Antibody edits at the strands of CsgC

An arginine on one strand of CsgC, a curli assembly protein from Alcaligenaceae, meets both chains of the antibody Fv studied here. Nearby strands carry further basic residues, small uncharged ones and an acidic patch. All structures and binding effects below are model predictions, and experiments might show something different.

Target sequence: MEAAGINGRNMMNADSDIQVWLERLGQAQPAVIVPYVRSASAHQLRYKLKATKAGPNGRSVIGQGGNLQVVAGQSAPLGKMTITYGPEDDCQVDVILYETGQEYARFEFECPPNGS

Starting design: VH: QVQLVQSGAEVKKPGASVKVSCKASGYTFILDFMHWVRQAPGQGLEWMGEIYPRRLSTNYNEKFKSRVTMTRDTSTSTVYMELSSLRSEDTAVYYCARPTAFADGHLWGQGTTVTVSS VL: DIQMTQSPSSLSASVGDRVTITCRASQGVDIFLAWYQQKPGKAPKLLIYSDDDLATGVPSRFSGSGSGTDFTFTISSLQPEDIATYYCQQSKGSPVTFGQGTKLEIK

Structure prediction before any mutation:
């Protein structure tokens, strides 16, 4: 069974066999958002995550980086991002993947809708 | 091609106002903040504020908050920065900038020299 | 406000030298740290963004590293065209703030 979530669009490399999607854990505020990666091939990746909320009260950003070994056919989480946003905010998550020191793929998502 | 093109140089007297424009092309204008940064002669870079064009949401450095207004015209992909009650220490080059996480979208305008002299 | 402290304020080095400039943030800025090069009369030019990403068209002798509050900018082998003032910038907090700059000269 594939993991549920919001699938992103690859902005840089449409030929990649890498899938990236977001999952929101629970319904609580602040939101906890986790990007996941799966590929048919093994990869040694470095990643950067960026969540940006912009709205009536200005902007807020969260960012982190890490390393990930993707095992062929297995889903793996990247980092957790905790962010508060409401219906009046524009909220975006960017996932940037690097392989062999070069940008390999880039995904852009709208943040998952809030519960309630 | 992503470009930020600013309006031309201005000479003003103390007490006047100046309005500098910054026209963006080649990117999705509504999803990126536009920043204004100034640099007095021989000095470092000073952030004045930012505008989020999609919602006309602004965030100003407290130093300038009483005198600065940032606006935009989405139909022309242009942002404006107006600084009022000019003083001689406002003499500077004023830059618009789009600082994003993406290298291909991280640009500065060419700068607009504003000279305030009596 | 997040204060950005660059070190050194000025630096003189020979062609071919390894040059290191540091930047310390008064509180954590995640990966939201950039390095700019500015030559006289020109707008700042982005060299490094998101801590250690090299901007498009920037030579590989430039690099960034660090995390959180302590960041380093390196030129692995100084070239004559690298004469400039270098600035770090954080964009995690508001206001956005810059280091005071490091003026780099060739001996």
């Amino acid at each position: 069974m594939e993991a549920a979530g919001i699938n992103g669009r690859n902005m840089m490399n449409a030929d990649s066999d890498i899938q990236v999607w977001l999952e929101r854990l629970g319904q609580a505020q602040p939101a906890v958002i986790v990007p996941y990666v799966r590929s048919a091939s093994a990869h040694q990746l470095r990643y950067k995550l960026k969540a940006t909320k912009a709205g009536p009260n200005g902007r807020s950003v969260i960012g982190q980086g890490g390393n990930l070994q993707v095992v062929a056919g297995q889903s793996a989480p990247l980092g957790k991002m905790t962010i508060t946003y409401g219906p009046e905010d524009d909220c975006q998550v960017d996932v940037i993947l690097y392989e062999t020191g070069q940008e390999y793929a880039r995904f852009e998502f709208e943040c998952p809708p809030n519960g309630s | 091609q992503v470009q930020l093109v600013q309006s031309g140089a201005e000479v003003k007297k103390p007490g006047a106002s100046v309005k500098v424009s910054c026209k963006a092309s080649g990117y999705t204008f509504i999803l990126d903040f536009m920043h204004w940064v100034r640099q007095a002669p021989g000095q470092g870079l000073e952030w004045m504020g930012e505008i989020y064009p999609r919602r006309l949401s602004t965030n100003y450095n407290e130093k300038f908050k009483s005198r600065v207004t940032m606006t935009r015209d989405t139909s022309t992909s242009t942002v404006y920065m107006e600084l009022s009650s000019l003083r001689s220490e406002d003499t500077a080059v004023y830059y618009c900038a789009r600082p994003t996480a993406f290298a291909d979208g991280h640009l500065w305008g060419q700068g607009t020299t504003v000279t305030v002299s009596s | 406000d997040i204060q950005m402290t660059q070190s050194p304020s000025s630096l003189s080095a020979s062609v071919g030298d390894r040059v290191t400039i540091t930047c310390r943030a008064s509180q954590g800025v995640d990966i939201f740290l950039a390095w700019y090069q500015q030559k006289p009369g020109k707008a700042p030019k982005l060299l490094i963004y998101s801590d250690d990403d090299l901007a498009t068209g920037v030579p590989s002798r430039f690099s960034g590293s660090g995390s959180g509050t302590d960041f380093t900018f390196t030129i692995s082998s100084l070239q004559p065209e690298d004469i400039a003032t270098y600035y770090c910038q954080q964009s995690k907090g508001s206001p956005v703030t810059f280091g005071q700059g490091t003026k780099l000269e060739i001996k």

Numbering is sequential along each chain. H: and L: mark the antibody's heavy and light chains, and unprefixed residues belong to the target. The arginine is R59, initially contacted by H:F33, H:E50 and L:S91. Each round edits the working design, the best so far, and is judged against it.

Round 1 pairs H:L31Q in CDR-H1 with L:I31E in CDR-L1, and predicted affinity decreases sharply. H:L31 has no steady contact, whereas L:I31 lies against K48, G63 and Q64. The variant cannot be placed reliably on the target, so its contacts are unknown. Glutamate may be a poor substitute for that nonpolar packing, even near a lysine, but either edit could be responsible. Both are dropped.

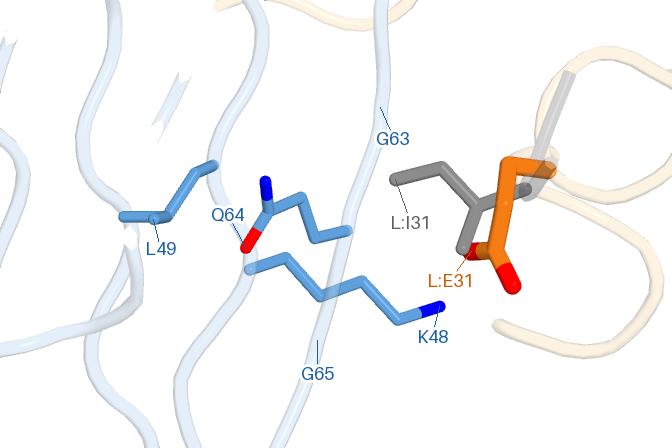
L:I31E near K48, G63 and Q64, with the old side chain in gray, the new one in orange and target residues in blue. These views use one predicted model apiece and draw its polar contacts as dashes; some don't hold up in repeat predictions, and the text doesn't count them.

Round 2 makes L:K92E in CDR-L3, which is computed to be strongly unfavorable. The lysine hydrogen-bonds to the backbone of V61, and the glutamate variant has no dependable pose. A carboxylate cannot donate a hydrogen bond as lysine's amine can, which may explain the loss. The lysine stays.

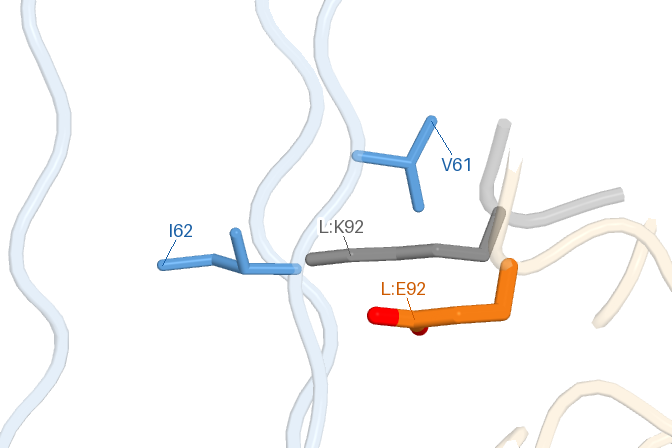
L:K92E beside V61 and I62.

In round 3, L:S91W in CDR-L3 brings a large decrease in predicted affinity. The serine bonds to R59 through its backbone, which tryptophan could do in principle. Yet the variant's placement is uncertain, suggesting that the bulky ring disturbs the loop's approach. Serine is kept.

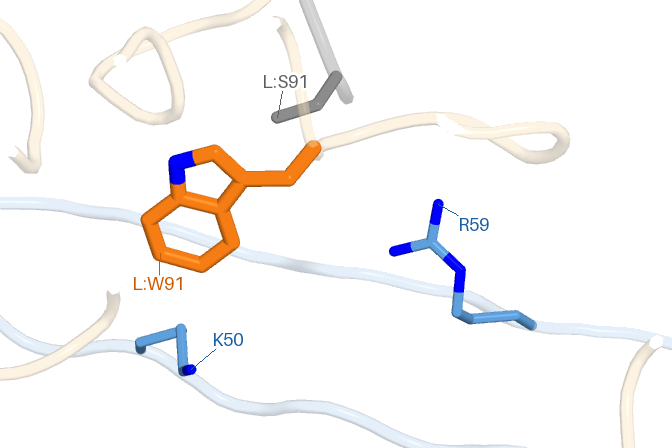
L:S91W with K50 and R59.

Round 4 tries H:E50Q in CDR-H2, and predicted affinity decreases steeply. The glutamate rests against R59 and forms a salt bridge with it. Glutamine has nearly the same shape but no charge, and no convincing pose emerges, so the charge pairing probably matters. The edit is discarded.

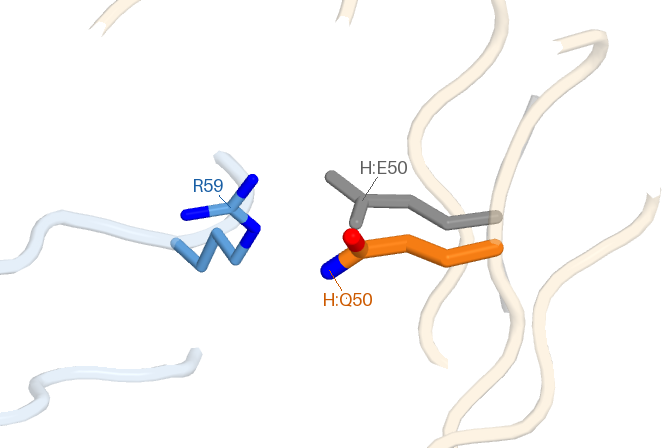
H:E50Q beside R59, with the variant laid onto the earlier design's pose.

Round 5 combines L:D30L in CDR-L1 with L:D52E in CDR-L2, a pair computed to be highly unfavorable. L:D30 touches G63 and hydrogen-bonds to its backbone, while L:D52 forms salt bridges with R46 and K48. Leucine removes a polar group, and glutamate pushes a charge farther out. With no trustworthy pose, the effects cannot be separated, and both aspartates remain.

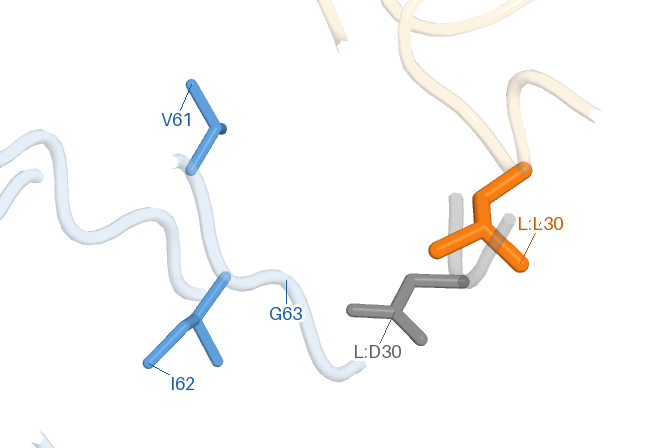
L:D30L near V61, I62 and G63.

Round 6 tests L:D30G alone. Predicted affinity again decreases greatly, and the binding mode is unresolved. Neither glycine nor leucine has a side chain that can hydrogen-bond to the backbone of G63, so losing that bond is a plausible common cause. The working design is unchanged.

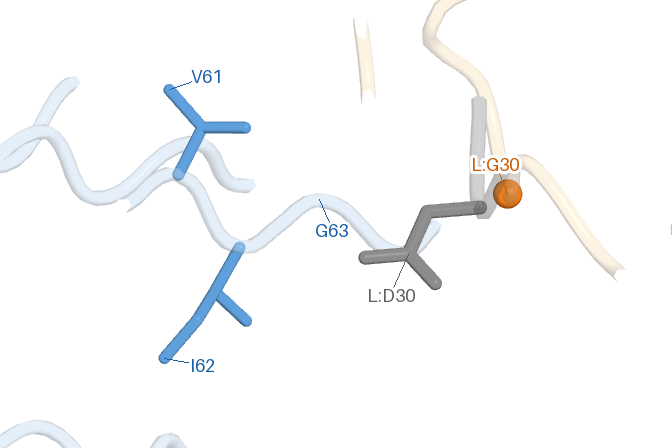
L:D30G near V61, I62 and G63.

The edit in round 7, H:Y52F in CDR-H2, is computed to be very unfavorable. The tyrosine packs against A54 and D90 and hydrogen-bonds to D90. Phenylalanine lacks only the hydroxyl, yet the variant finds no reliable pose, which suggests that the ring alone is insufficient. Tyrosine is retained.

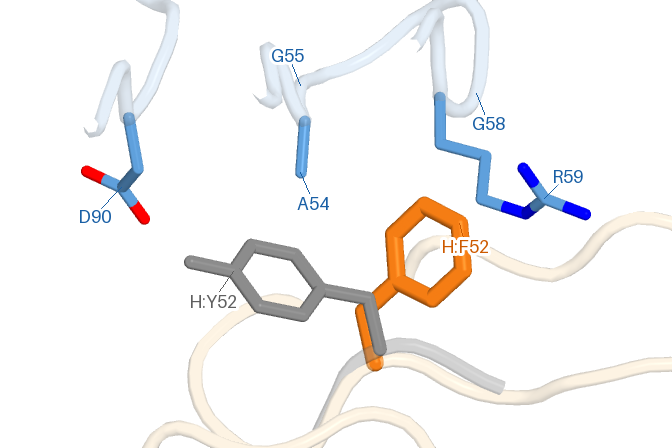
H:Y52F near A54, R59 and D90, with the variant laid onto the earlier design's pose.

Round 8 makes H:Y52D, and predicted affinity decreases. The pose is again uncertain. Aspartate gives up both ring and hydroxyl and would bring negative charge toward D90. The contacts do not explain why this costs less than phenylalanine does. It too is set aside.

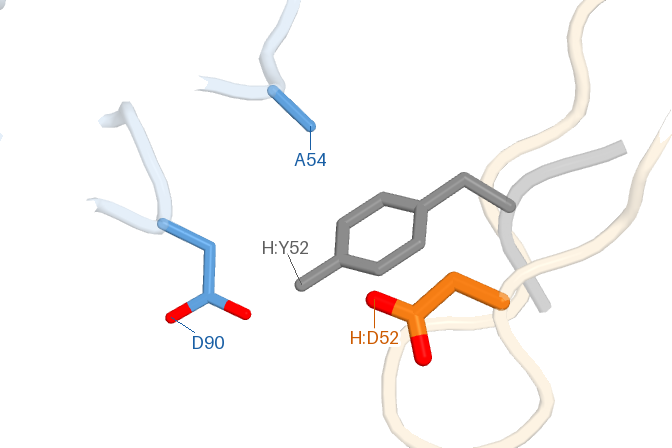
H:Y52D with A54 and D90.

Round 9 introduces L:F32R in CDR-L1, which is computed to be unfavorable. The phenylalanine spreads across K50, V61, I62 and G63, and the arginine variant has no well-defined placement. A flat nonpolar ring likely suits this surface better than a flexible cation next to K50. The ring stays.

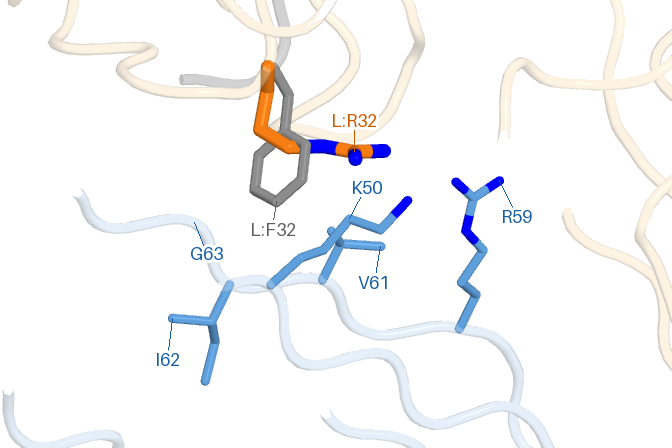
L:F32R among K50, R59, V61, I62 and G63.

With H:F102L in CDR-H3, round 10 sees predicted affinity increase. The phenylalanine lies on D94 and I96, but the leucine instead settles against K50, and neighboring H:A101 loses its own contact with that lysine. Leucine may fit the hydrocarbon stem of K50 well, although the exchange of contacts does not clearly explain the gain. The edit joins the working design.

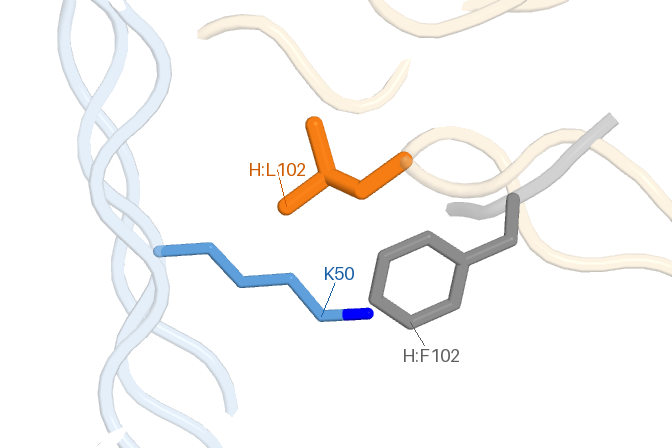
H:F102L beside K50, with the old binder laid onto the new pose.

Round 11 brings together H:L31I in CDR-H1 and H:S57W in CDR-H2, and the pair is computed to be favorable. H:31 makes no steady contact as either residue. At H:57, serine's hydrogen bond to the backbone of G55 gives way to tryptophan packing over A54, G55 and P56. These compact residues plausibly offer a good seat for a broad ring, though neither edit is tested alone. Both carry forward.

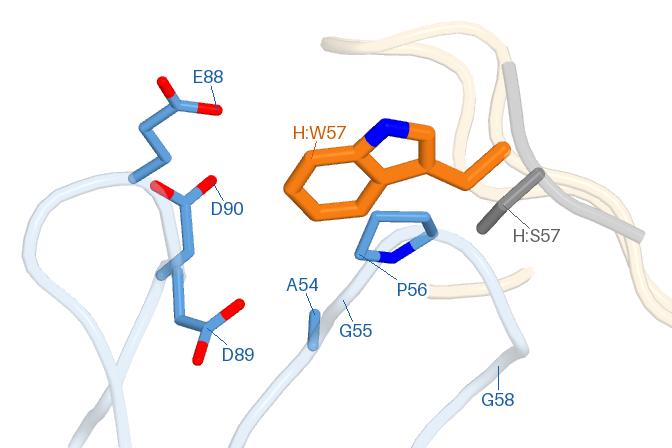
H:S57W near A54, G55, P56 and D90.

Round 12 makes H:W57R and H:N59Q in CDR-H2, and predicted affinity decreases by a wide margin. The arginine keeps only the G55 contact, giving up A54 and P56. H:Q59 just grazes the target's R59, where the asparagine had no steady contact, and H:R55 gains packing against D90. Reduced coverage at H:57 is a reasonable explanation, but the glutamine may contribute. Neither edit is kept.

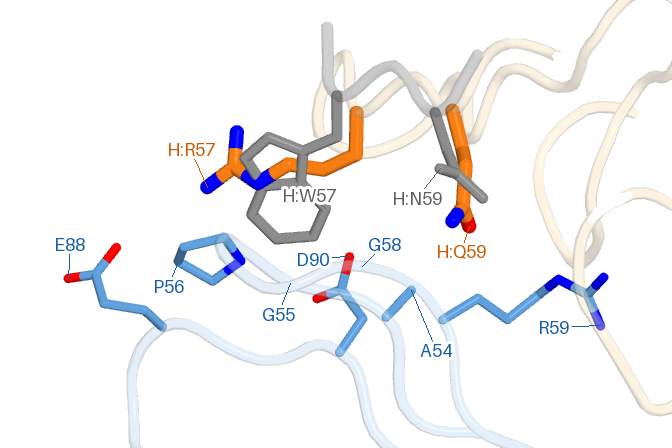
H:W57R and H:N59Q near A54, G55, P56, R59 and D90.

In round 13, H:Y52G is computed to be strongly unfavorable. Glycine has no side chain to cover A54 or bond to D90, and the variant cannot be positioned with confidence. All the replacements tried here lack the phenolic hydroxyl, pointing to its bond with D90 as important. Tyrosine remains.

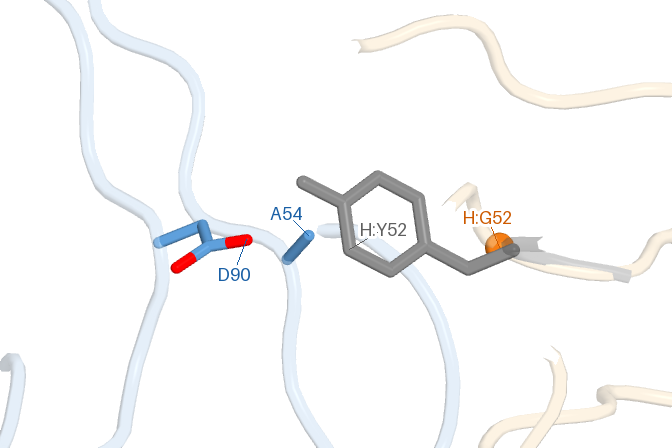
H:Y52G near A54 and D90, with the variant laid onto the earlier design's pose.

Round 14 couples H:F33W in CDR-H1 with the framework edit L:Y49I, and predicted affinity decreases. Tryptophan keeps phenylalanine's contacts with A54 and R59 and adds G58, while isoleucine loses tyrosine's faint touch on R106. Elsewhere, H:T100 packs against R59 and bonds through its backbone to K50, and the backbone of L:G93 bonds to R59. These additions leave the decrease unexplained, a reminder that more contacts need not mean a better design. Both edits are dropped.

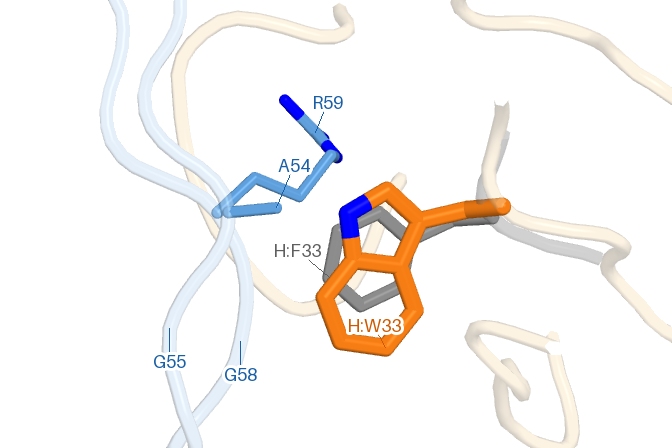
H:F33W near A54, G55, G58 and R59.

Round 15 makes H:F29S in CDR-H1, and predicted affinity increases. The phenylalanine has no steady target contact, and the serine only brushes E108. The larger change is next door, where H:I30 now packs against Q92 and E108 and forms a backbone hydrogen bond to E108. Removing the ring may let the loop shift toward these strands. The edit is kept.

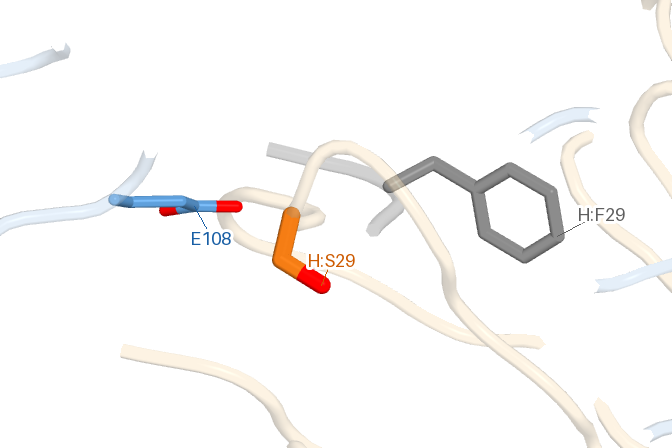
H:F29S near E108, with the old binder laid onto the new pose.

The best design overall carries H:F29S, H:L31I, H:S57W and H:F102L. Its predicted affinity is far higher than that of the start, and its interface is modelled with confidence.

Final design: VH: QVQLVQSGAEVKKPGASVKVSCKASGYTSIIDFMHWVRQAPGQGLEWMGEIYPRRLWTNYNEKFKSRVTMTRDTSTSTVYMELSSLRSEDTAVYYCARPTALADGHLWGQGTTVTVSS VL: DIQMTQSPSSLSASVGDRVTITCRASQGVDIFLAWYQQKPGKAPKLLIYSDDDLATGVPSRFSGSGSGTDFTFTISSLQPEDIATYYCQQSKGSPVTFGQGTKLEIK

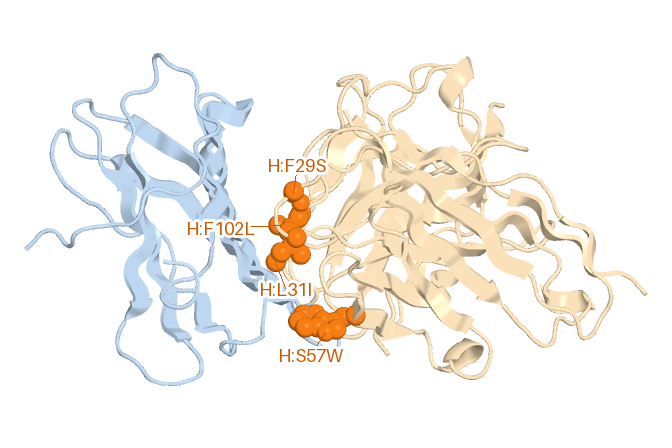
The final complex, with the target in pale blue, the binder in pale orange and side chains that differ from the start as orange spheres.

In this complex, H:I30 also reaches E110, and H:I31 now packs against T52, A54, D90, C91 and Q92, with a backbone hydrogen bond to Q92. H:L102 no longer shows a steady contact, so its role remains unclear.

For this target, the predictions favor matched charges and specific hydrogen bonds. R59 is served by glutamate at H:50, with phenylalanine at H:33 and a small residue at L:91. R46 and K48 meet aspartate at L:52, and K48 also meets L:D53. D90 takes tyrosine at H:52, supported by H:R54 and H:R55, although these arginines and L:D53 are never varied. The strand from V61 to G63 favors aspartate at L:30 and lysine at L:92 for bonds to its backbone.

Around these polar contacts, the predictions favor nonpolar packing: phenylalanine at L:32, isoleucine at L:31, tryptophan at H:57, and isoleucines at H:30 and H:31 following a small residue at H:29. Leucine is preferred to phenylalanine at H:102. They argue against neutralizing H:50, removing the hydroxyl at H:52 or the carboxylate at L:30, reversing the charge at L:92, crowding L:91 and placing arginine at L:32. Charges at L:31 and H:57 also look risky, though that evidence comes only from paired edits.